A minibinder against a bacterial mannose-6-phosphate isomerase

The surface covered by the binder was made almost entirely of loops, which presented aromatic and aliphatic side chains, acidic groups and stretches of open backbone. It belonged to a bacterial mannose-6-phosphate isomerase of the cupin superfamily, and the binder was a helical protein of 67 residues. All structures and binding effects here were computed, and only experiment could confirm them.

Target sequence: MKTNILQKFELFNDHWSPKIIGELNGQQLKLAKVKGDFVWHDHANEDELFLVYKGTLFLDFRDRETVELNPGDFYIVPKGVQHFPRTKNGMEVWLLLLEPASTKHTGEEKTELTVEECEWI

Starting binder sequence: QAERDKLNPPEKDQMIFAFMRLQRLAERKDPASRAEIQAKIEAARSAGFNNRAAYEILKEALKKFAQ

This is the structural model for those sequences.
Amino acid sequence: MKTNILQKFELFNDHWSPKIIGELNGQQLKLAKVKGDFVWHDHANEDELFLVYKGTLFLDFRDRETVELNPGDFYIVPKGVQHFPRTKNGMEVWLLLLEPASTKHTGEEKTELTVEECEWI
Amino acid sequence: QAERDKLNPPEKDQMIFAFMRLQRLAERKDPASRAEIQAKIEAARSAGFNNRAAYEILKEALKKFAQ
Repeated sequence: MKTNILQKFELFNDHWSPKIIGELNGQQLKLAKVKGDFVWHDHANEDELFLVYKGTLFLDFRDRETVELNPGDFYIVPKGVQHFPRTKNGMEVWLLLLEPASTKHTGEEKTELTVEECEWI
Repeated sequence: QAERDKLNPPEKDQMIFAFMRLQRLAERKDPASRAEIQAKIEAARSAGFNNRAAYEILKEALKKFAQ
């Protein structure tokens, strides 16, 4: 099905809330609006693609130079590589992400920490 | 001992989820609550997101603010 990325970005305004816009081969294509600093983290078992649609994102690393992503740029962070995403001057950035579908919670207890699937839009 | 302080992959995902949820909650809360949420987030960053201390900080913040 044809999808227009700008039209999908116009469907939400919340920050730090990735939205799923498609899925292929177990990977989810997600849109997010973010503002400010994220956290140092890594994903042990999956690579993650960051593509910037609007704004400028920096990716800081412990083992390589900071990457600056402007609109149209993408970077694939390999599994196990710690990185710290931050937006230029704390401004809003529009991201496309490609990453495997979230691992479902396998416990029998639902808590405040239960990771839920991102909203489909 | 250091291995016990490391988070497993599900717990890492929970921390990322908690960070994002707390940021969203802060946007809807009164100024005092927002300041407290941001302070908890900063404490977790200082403790290091790959360890148990940060996980507990964010867990307790969610229990308080995600009613």

The binder's first helix lay across target W16, F38 and H41, its second reached the backbone of target D37 and F38, and its third rested against target E112 and L113. This design was the initial running best.

The first candidate, I16V+G48P, was predicted to bind tighter than the starting design. In the first helix, the smaller valine kept isoleucine's contacts with target F38 and H41, while the proline, in a loop, only grazed target R62. Proline may have stiffened that loop, but neither replacement was tested alone. Both were carried forward.

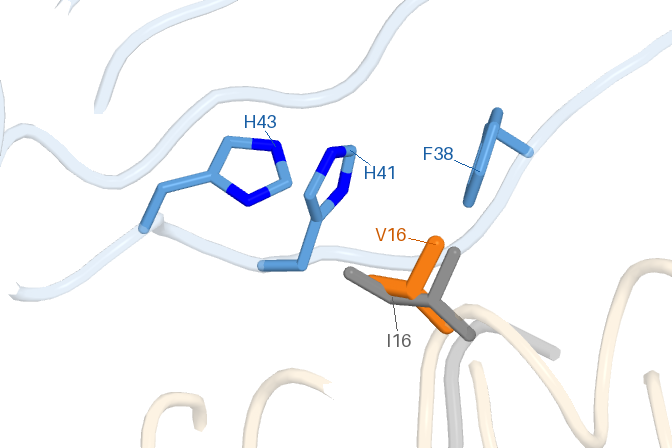
I16V beside target F38, H41 and H43, with the old side chain gray, the new one orange and target residues blue. Dashes in these pictures mark polar contacts in a single prediction; the text goes by what most predictions agree on, which may be fewer bonds.

In the model, F19I+L62V appeared to leave the binder worse at binding. Isoleucine at 19 in the first helix still met target F38 and V39 but lost W16, and valine at 62 in the third helix kept target L113 but lost E112. An aromatic ring may have spanned the patch better than a short branched chain.

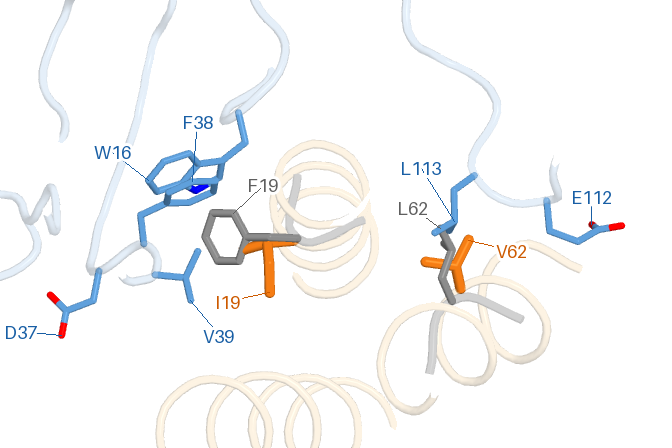
F19I+L62V with target W16, F38, V39, E112 and L113.

With L62H+A66R swapped in, the design ended up a weaker predicted binder. Binder L62 had rested on target E112 and L113, and binder A66 on target E112, whereas neither new residue held a steady contact. The more polar pair may have loosened the third helix, despite a new salt bridge between binder R21 and target E116.

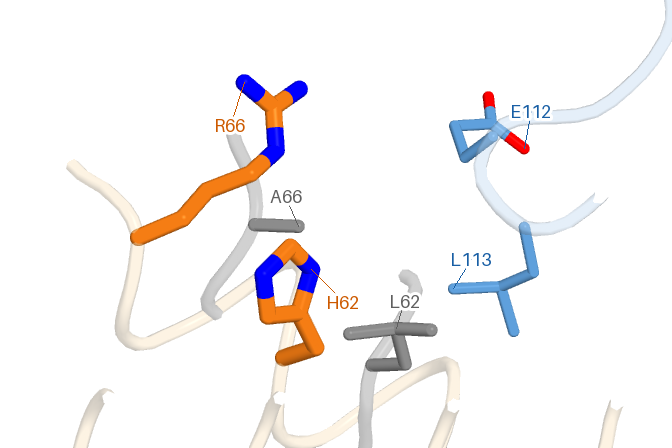
L62H+A66R with target E112 and L113.

Under R24M+Y55F, computed affinity went down. Methionine stayed against target S17 but could not replace arginine's hydrogen bond from the first helix to the backbone of target W16, a plausible cost. In the third helix, position 55 gave up only a faint touch on target L113. Binder R21 also lost its bond to the backbone of target E112.

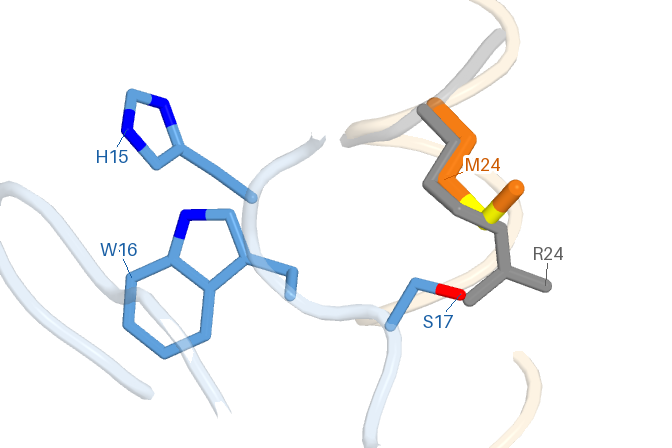
R24M with target H15, W16 and S17.

The target was predicted to associate about as readily with F17Y+Q67Y as with the running best. Tyrosine at 17 in the first helix covered target L113, T114 and V115 as phenylalanine had, and the binder's last residue lost a hydrogen bond to target E112 with no evident net cost. Neither replacement was kept.

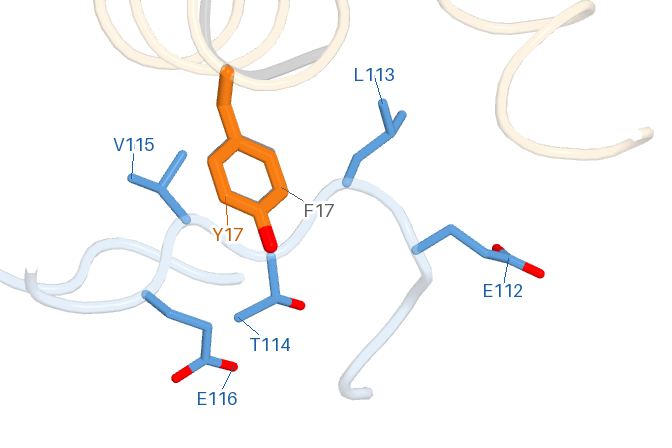
F17Y with target L113, T114 and V115.

Against the running best, M15R+R45L was predicted to bind far more weakly. Binder M15 had leaned on target H41, and binder R45 in the second helix had hydrogen-bonded to the backbone of target D37 and F38, which a leucine side chain cannot do. The candidate could not be placed reliably, so its own contacts were unknown.

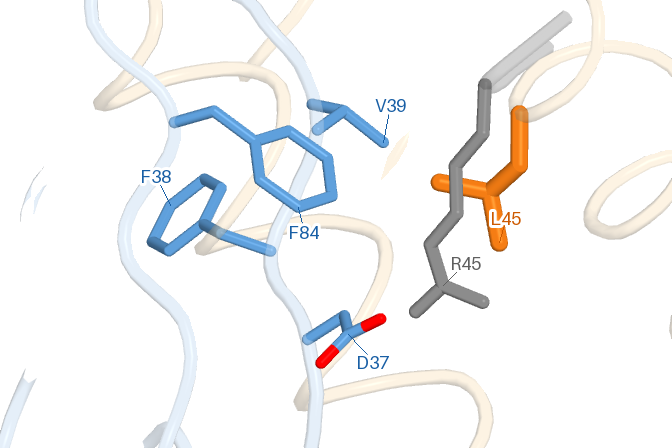
R45L laid onto the earlier design's pose, with target D37, F38, V39 and F84.

Q23I+K59W appeared to leave the modelled binder far worse at binding. Binder Q23 in the first helix had lain against target W16, and binder K59 in the third against target L113. A branched isoleucine or a bulky tryptophan may have fitted poorly, but no dependable pose emerged to show it.

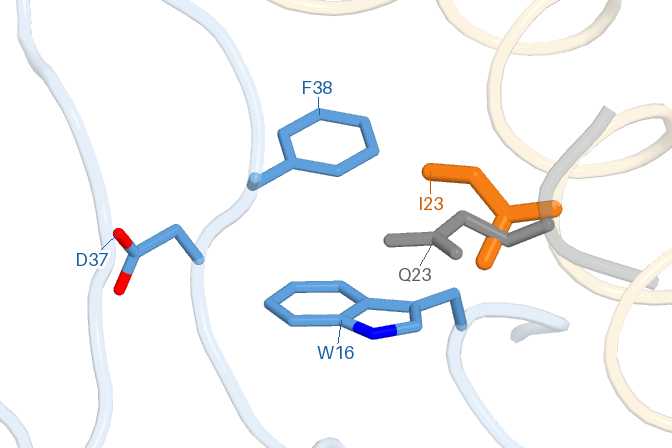
Q23I with target W16, D37 and F38.

With F17K+L62Y in place, predicted binding ended up much like that of the running best, which was retained. Lysine gave up the ring's contacts with target T114 and V115 but stayed on L113 and hydrogen-bonded to its backbone, perhaps an even trade. Tyrosine at 62 also kept target L113, though it lost E112.

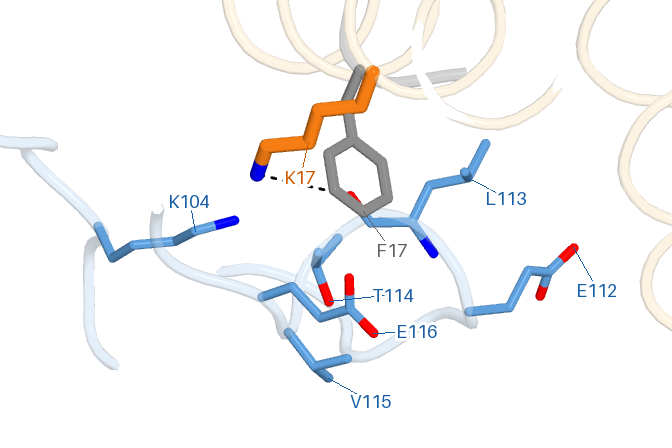
F17K with target K104 and the loop from E112 to E116.

Under R45N+K63R, predicted affinity went up. Arginine at 45 had bonded to the backbone of target D37 and F38; asparagine bonded to that of F38 and W40 and nestled against V39, W40 and F84. Its short amide, both donor and acceptor, seemed well matched to open backbone. In the third helix, arginine at 63 turned a glancing contact with target E112 into a salt bridge. Either could have helped, and both joined the running best.

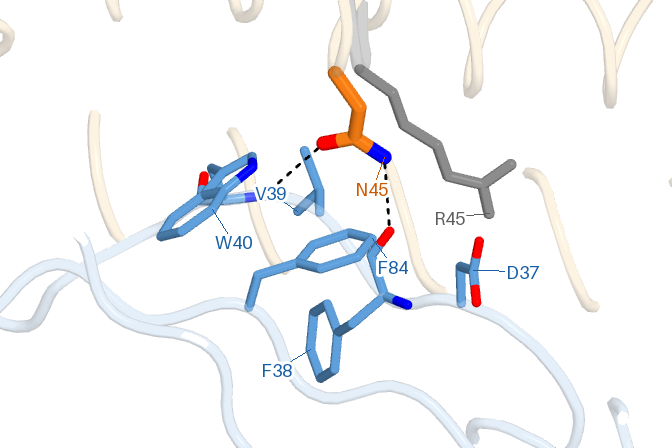
R45N with target D37, F38, V39, W40 and F84.

The target was expected to associate less readily with K12L+R63N. Binder K12 in the first helix had formed a salt bridge with target D42, as binder R63 had with target E112, and the neutral replacements merely brushed those acids. Binder positions 9 and 12 also lost target A44, so the start of the first helix may have been less well anchored.

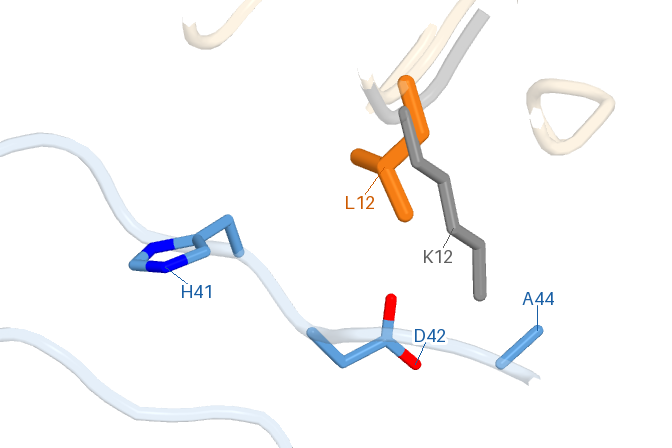
K12L with target H41, D42 and A44.

Compared with the running best, Q23M+N45E was computed to bind far more weakly. Methionine kept glutamine's contact with target W16, but glutamate lost the backbone bonds to target F38 and W40. The pose shifted, and the first helix shed some packing. Glutamate's extra length and lack of a hydrogen-bond donor offered a likely explanation.

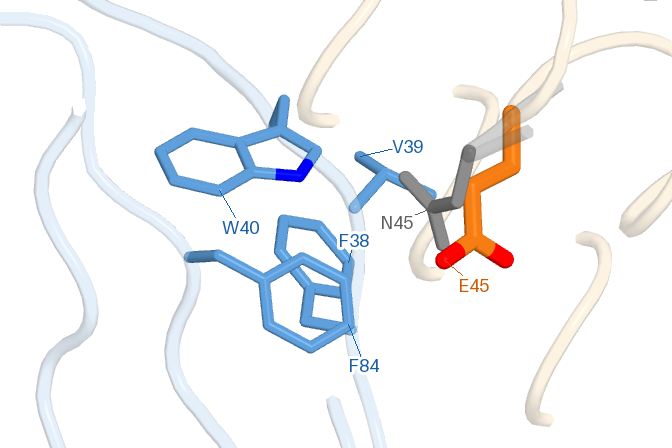
N45E with target F38, V39, W40 and F84.

In the model, F49N+R63K left the binder no better or worse at binding, and was set aside. Loop position 49 went from resting on target R62 to skimming it, while lysine at 63 touched target E112 without the salt bridge. Neither of the old interactions seemed essential.

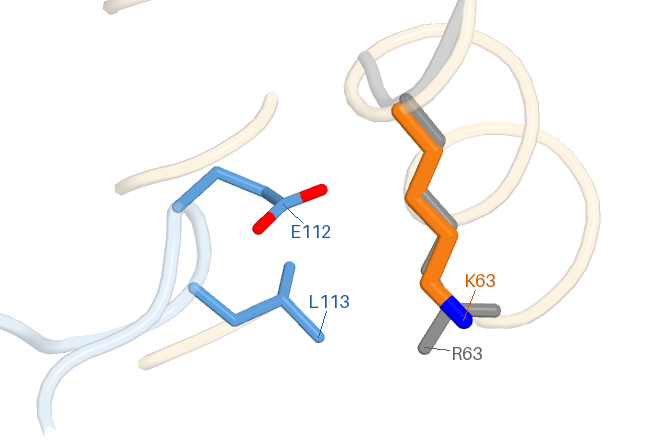
R63K with target E112 and L113.

Swapping in E27R+N45S gave a far weaker predicted binder. Serine kept the backbone bond to target F38 and the contact with F84 but lost V39 and W40, probably being too short to bridge the site. In the first helix, arginine at 27 lost glutamate's slight contact with target H15 and reversed the charge, which may also have mattered.

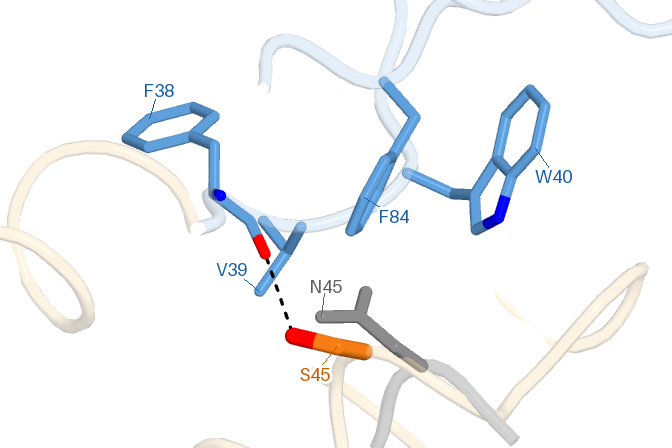
N45S with target F38, V39, W40 and F84.

Under Q14N+N45F, computed affinity fell steeply. Binder Q14 in the first helix had only grazed target L113 and V115, whereas binder N45 had made backbone bonds that a phenyl ring cannot supply. That pointed toward position 45, although the candidate had no trustworthy pose to confirm it.

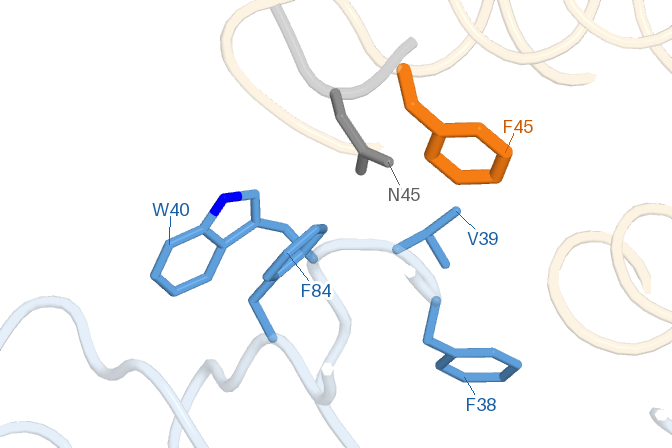
N45F with target F38, V39, W40 and F84.

The F49D+R63K candidate was predicted to associate with the target about as readily as the running best, and was not adopted. Aspartate stayed against target R62, as phenylalanine had, and added a salt bridge, while lysine at 63 lost hold of target E112. The changes may have cancelled, or each may have mattered little.

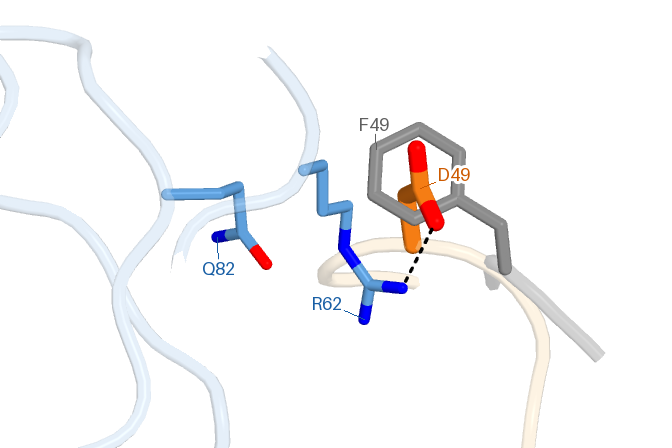
F49D with target R62 and Q82.

Set against the running best, F19I+R24M bound far more weakly in the prediction. Both positions let go of target W16: isoleucine no longer reached it, and methionine lost arginine's packing and backbone bond. Each replacement had already appeared in a weaker candidate, which strengthened the inference that this tryptophan was an anchor.

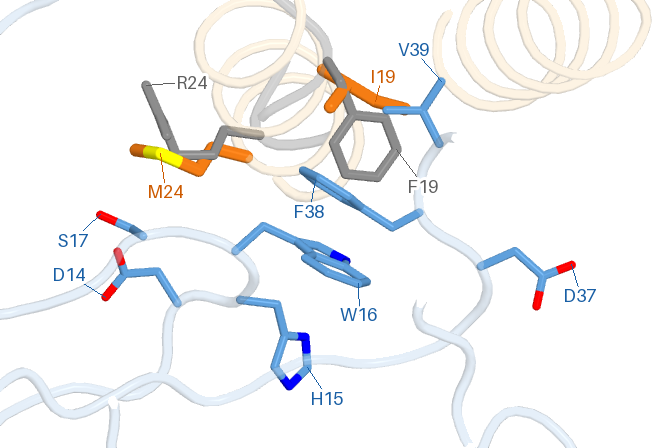
F19I+R24M with target W16, S17, F38 and V39.

P9S+Q23L appeared in the model to leave the binder far worse at binding. Binder P9, early in the first helix, had sat on target A44, and binder Q23 on target W16. No reliable arrangement was found, so contacts could not explain the result. Every candidate altered at 23 had fared badly, though always with a second replacement.

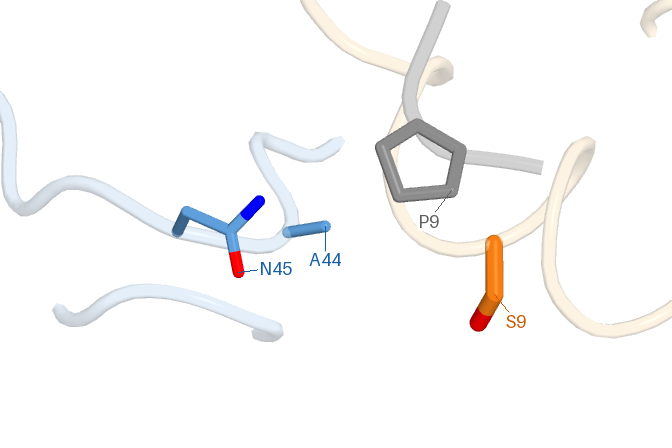
P9S laid onto the earlier design's pose, with target A44 and N45.

With F17M+N51P swapped in, the design ended up a stronger predicted binder and became the running best. Methionine kept target L113 and V115 but lost T114, and proline in the third helix gave up a hydrogen bond to target Q82. Binder Q23 gained a bond to the backbone of target D37, and binder E27 a bond to target H15. Weaker candidates had shown those gains too, so contacts alone did not explain the improvement.

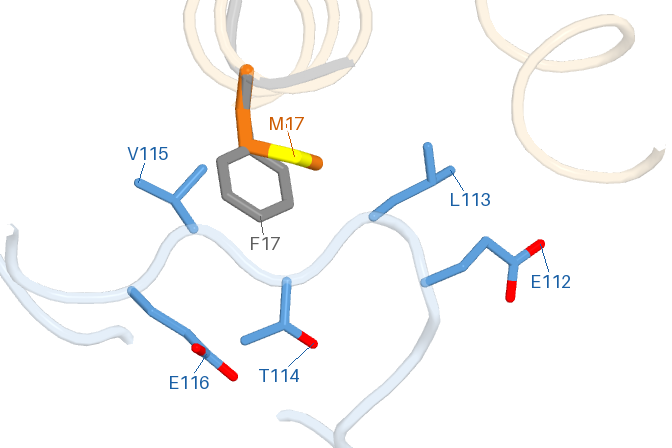
F17M with target L113, T114 and V115.

Under E27D+I41A, predicted affinity dropped sharply. Aspartate kept the charge but, being shorter, apparently could not reach target H15, and alanine in the second helix lost a light touch on target F38. Binder M15 also left target H41, and binder Q23 lost its bond to target D37. Removing isoleucine's bulk may additionally have disturbed the binder's own packing.

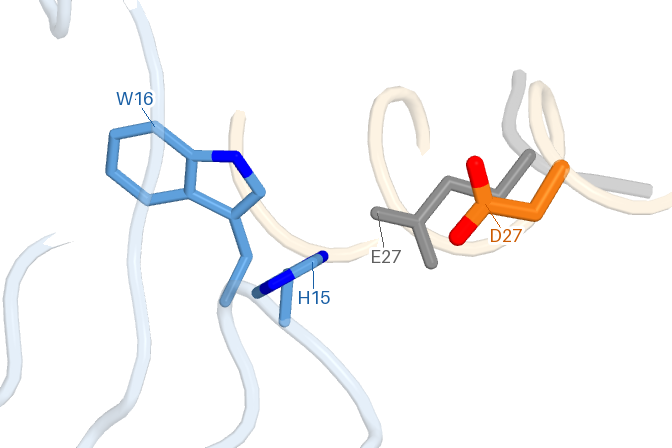
E27D with target H15 and W16.

The best design overall carried I16V+F17M+R45N+G48P+N51P+K63R. It was predicted to bind far better than the start, with a confidently modelled interface.

Final binder sequence: QAERDKLNPPEKDQMVMAFMRLQRLAERKDPASRAEIQAKIEAANSAPFNPRAAYEILKEALRKFAQ

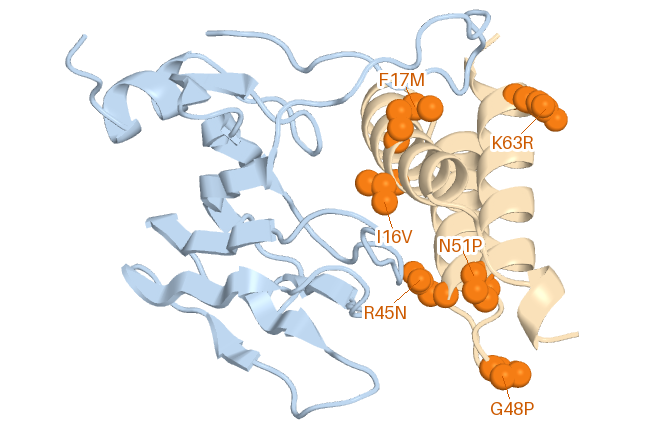
The whole final complex, with the target pale blue, the binder pale orange and side chains that differ from the start as orange spheres.

The predictions favored a first helix that covered the target's aromatic patch. Binder V16, F19 and M20 supplied nonpolar contact with target F38, while binder F19, M20, Q23 and R24 gathered around target W16. The preferred set included an aromatic ring at 19, glutamine at 23 and arginine at 24 for backbone bonds, and glutamate at 27 within reach of target H15. At binder position 45 they favored asparagine, bonded to the backbone of target F38 and W40.

Around that center, the favored design placed lysine at 12 by target D42, methionine at 17 on target L113 and V115, and leucine at 62 and a basic residue at 63 by target E112. Binder positions 17 and 49 tolerated varied chemistry. Since replacements came in pairs, each individual preference remained an inference. The predictions argued most strongly against losing the grip on target W16, replacing binder Q23 or E27, and putting a hydrophobic, acidic or very short side chain at binder position 45.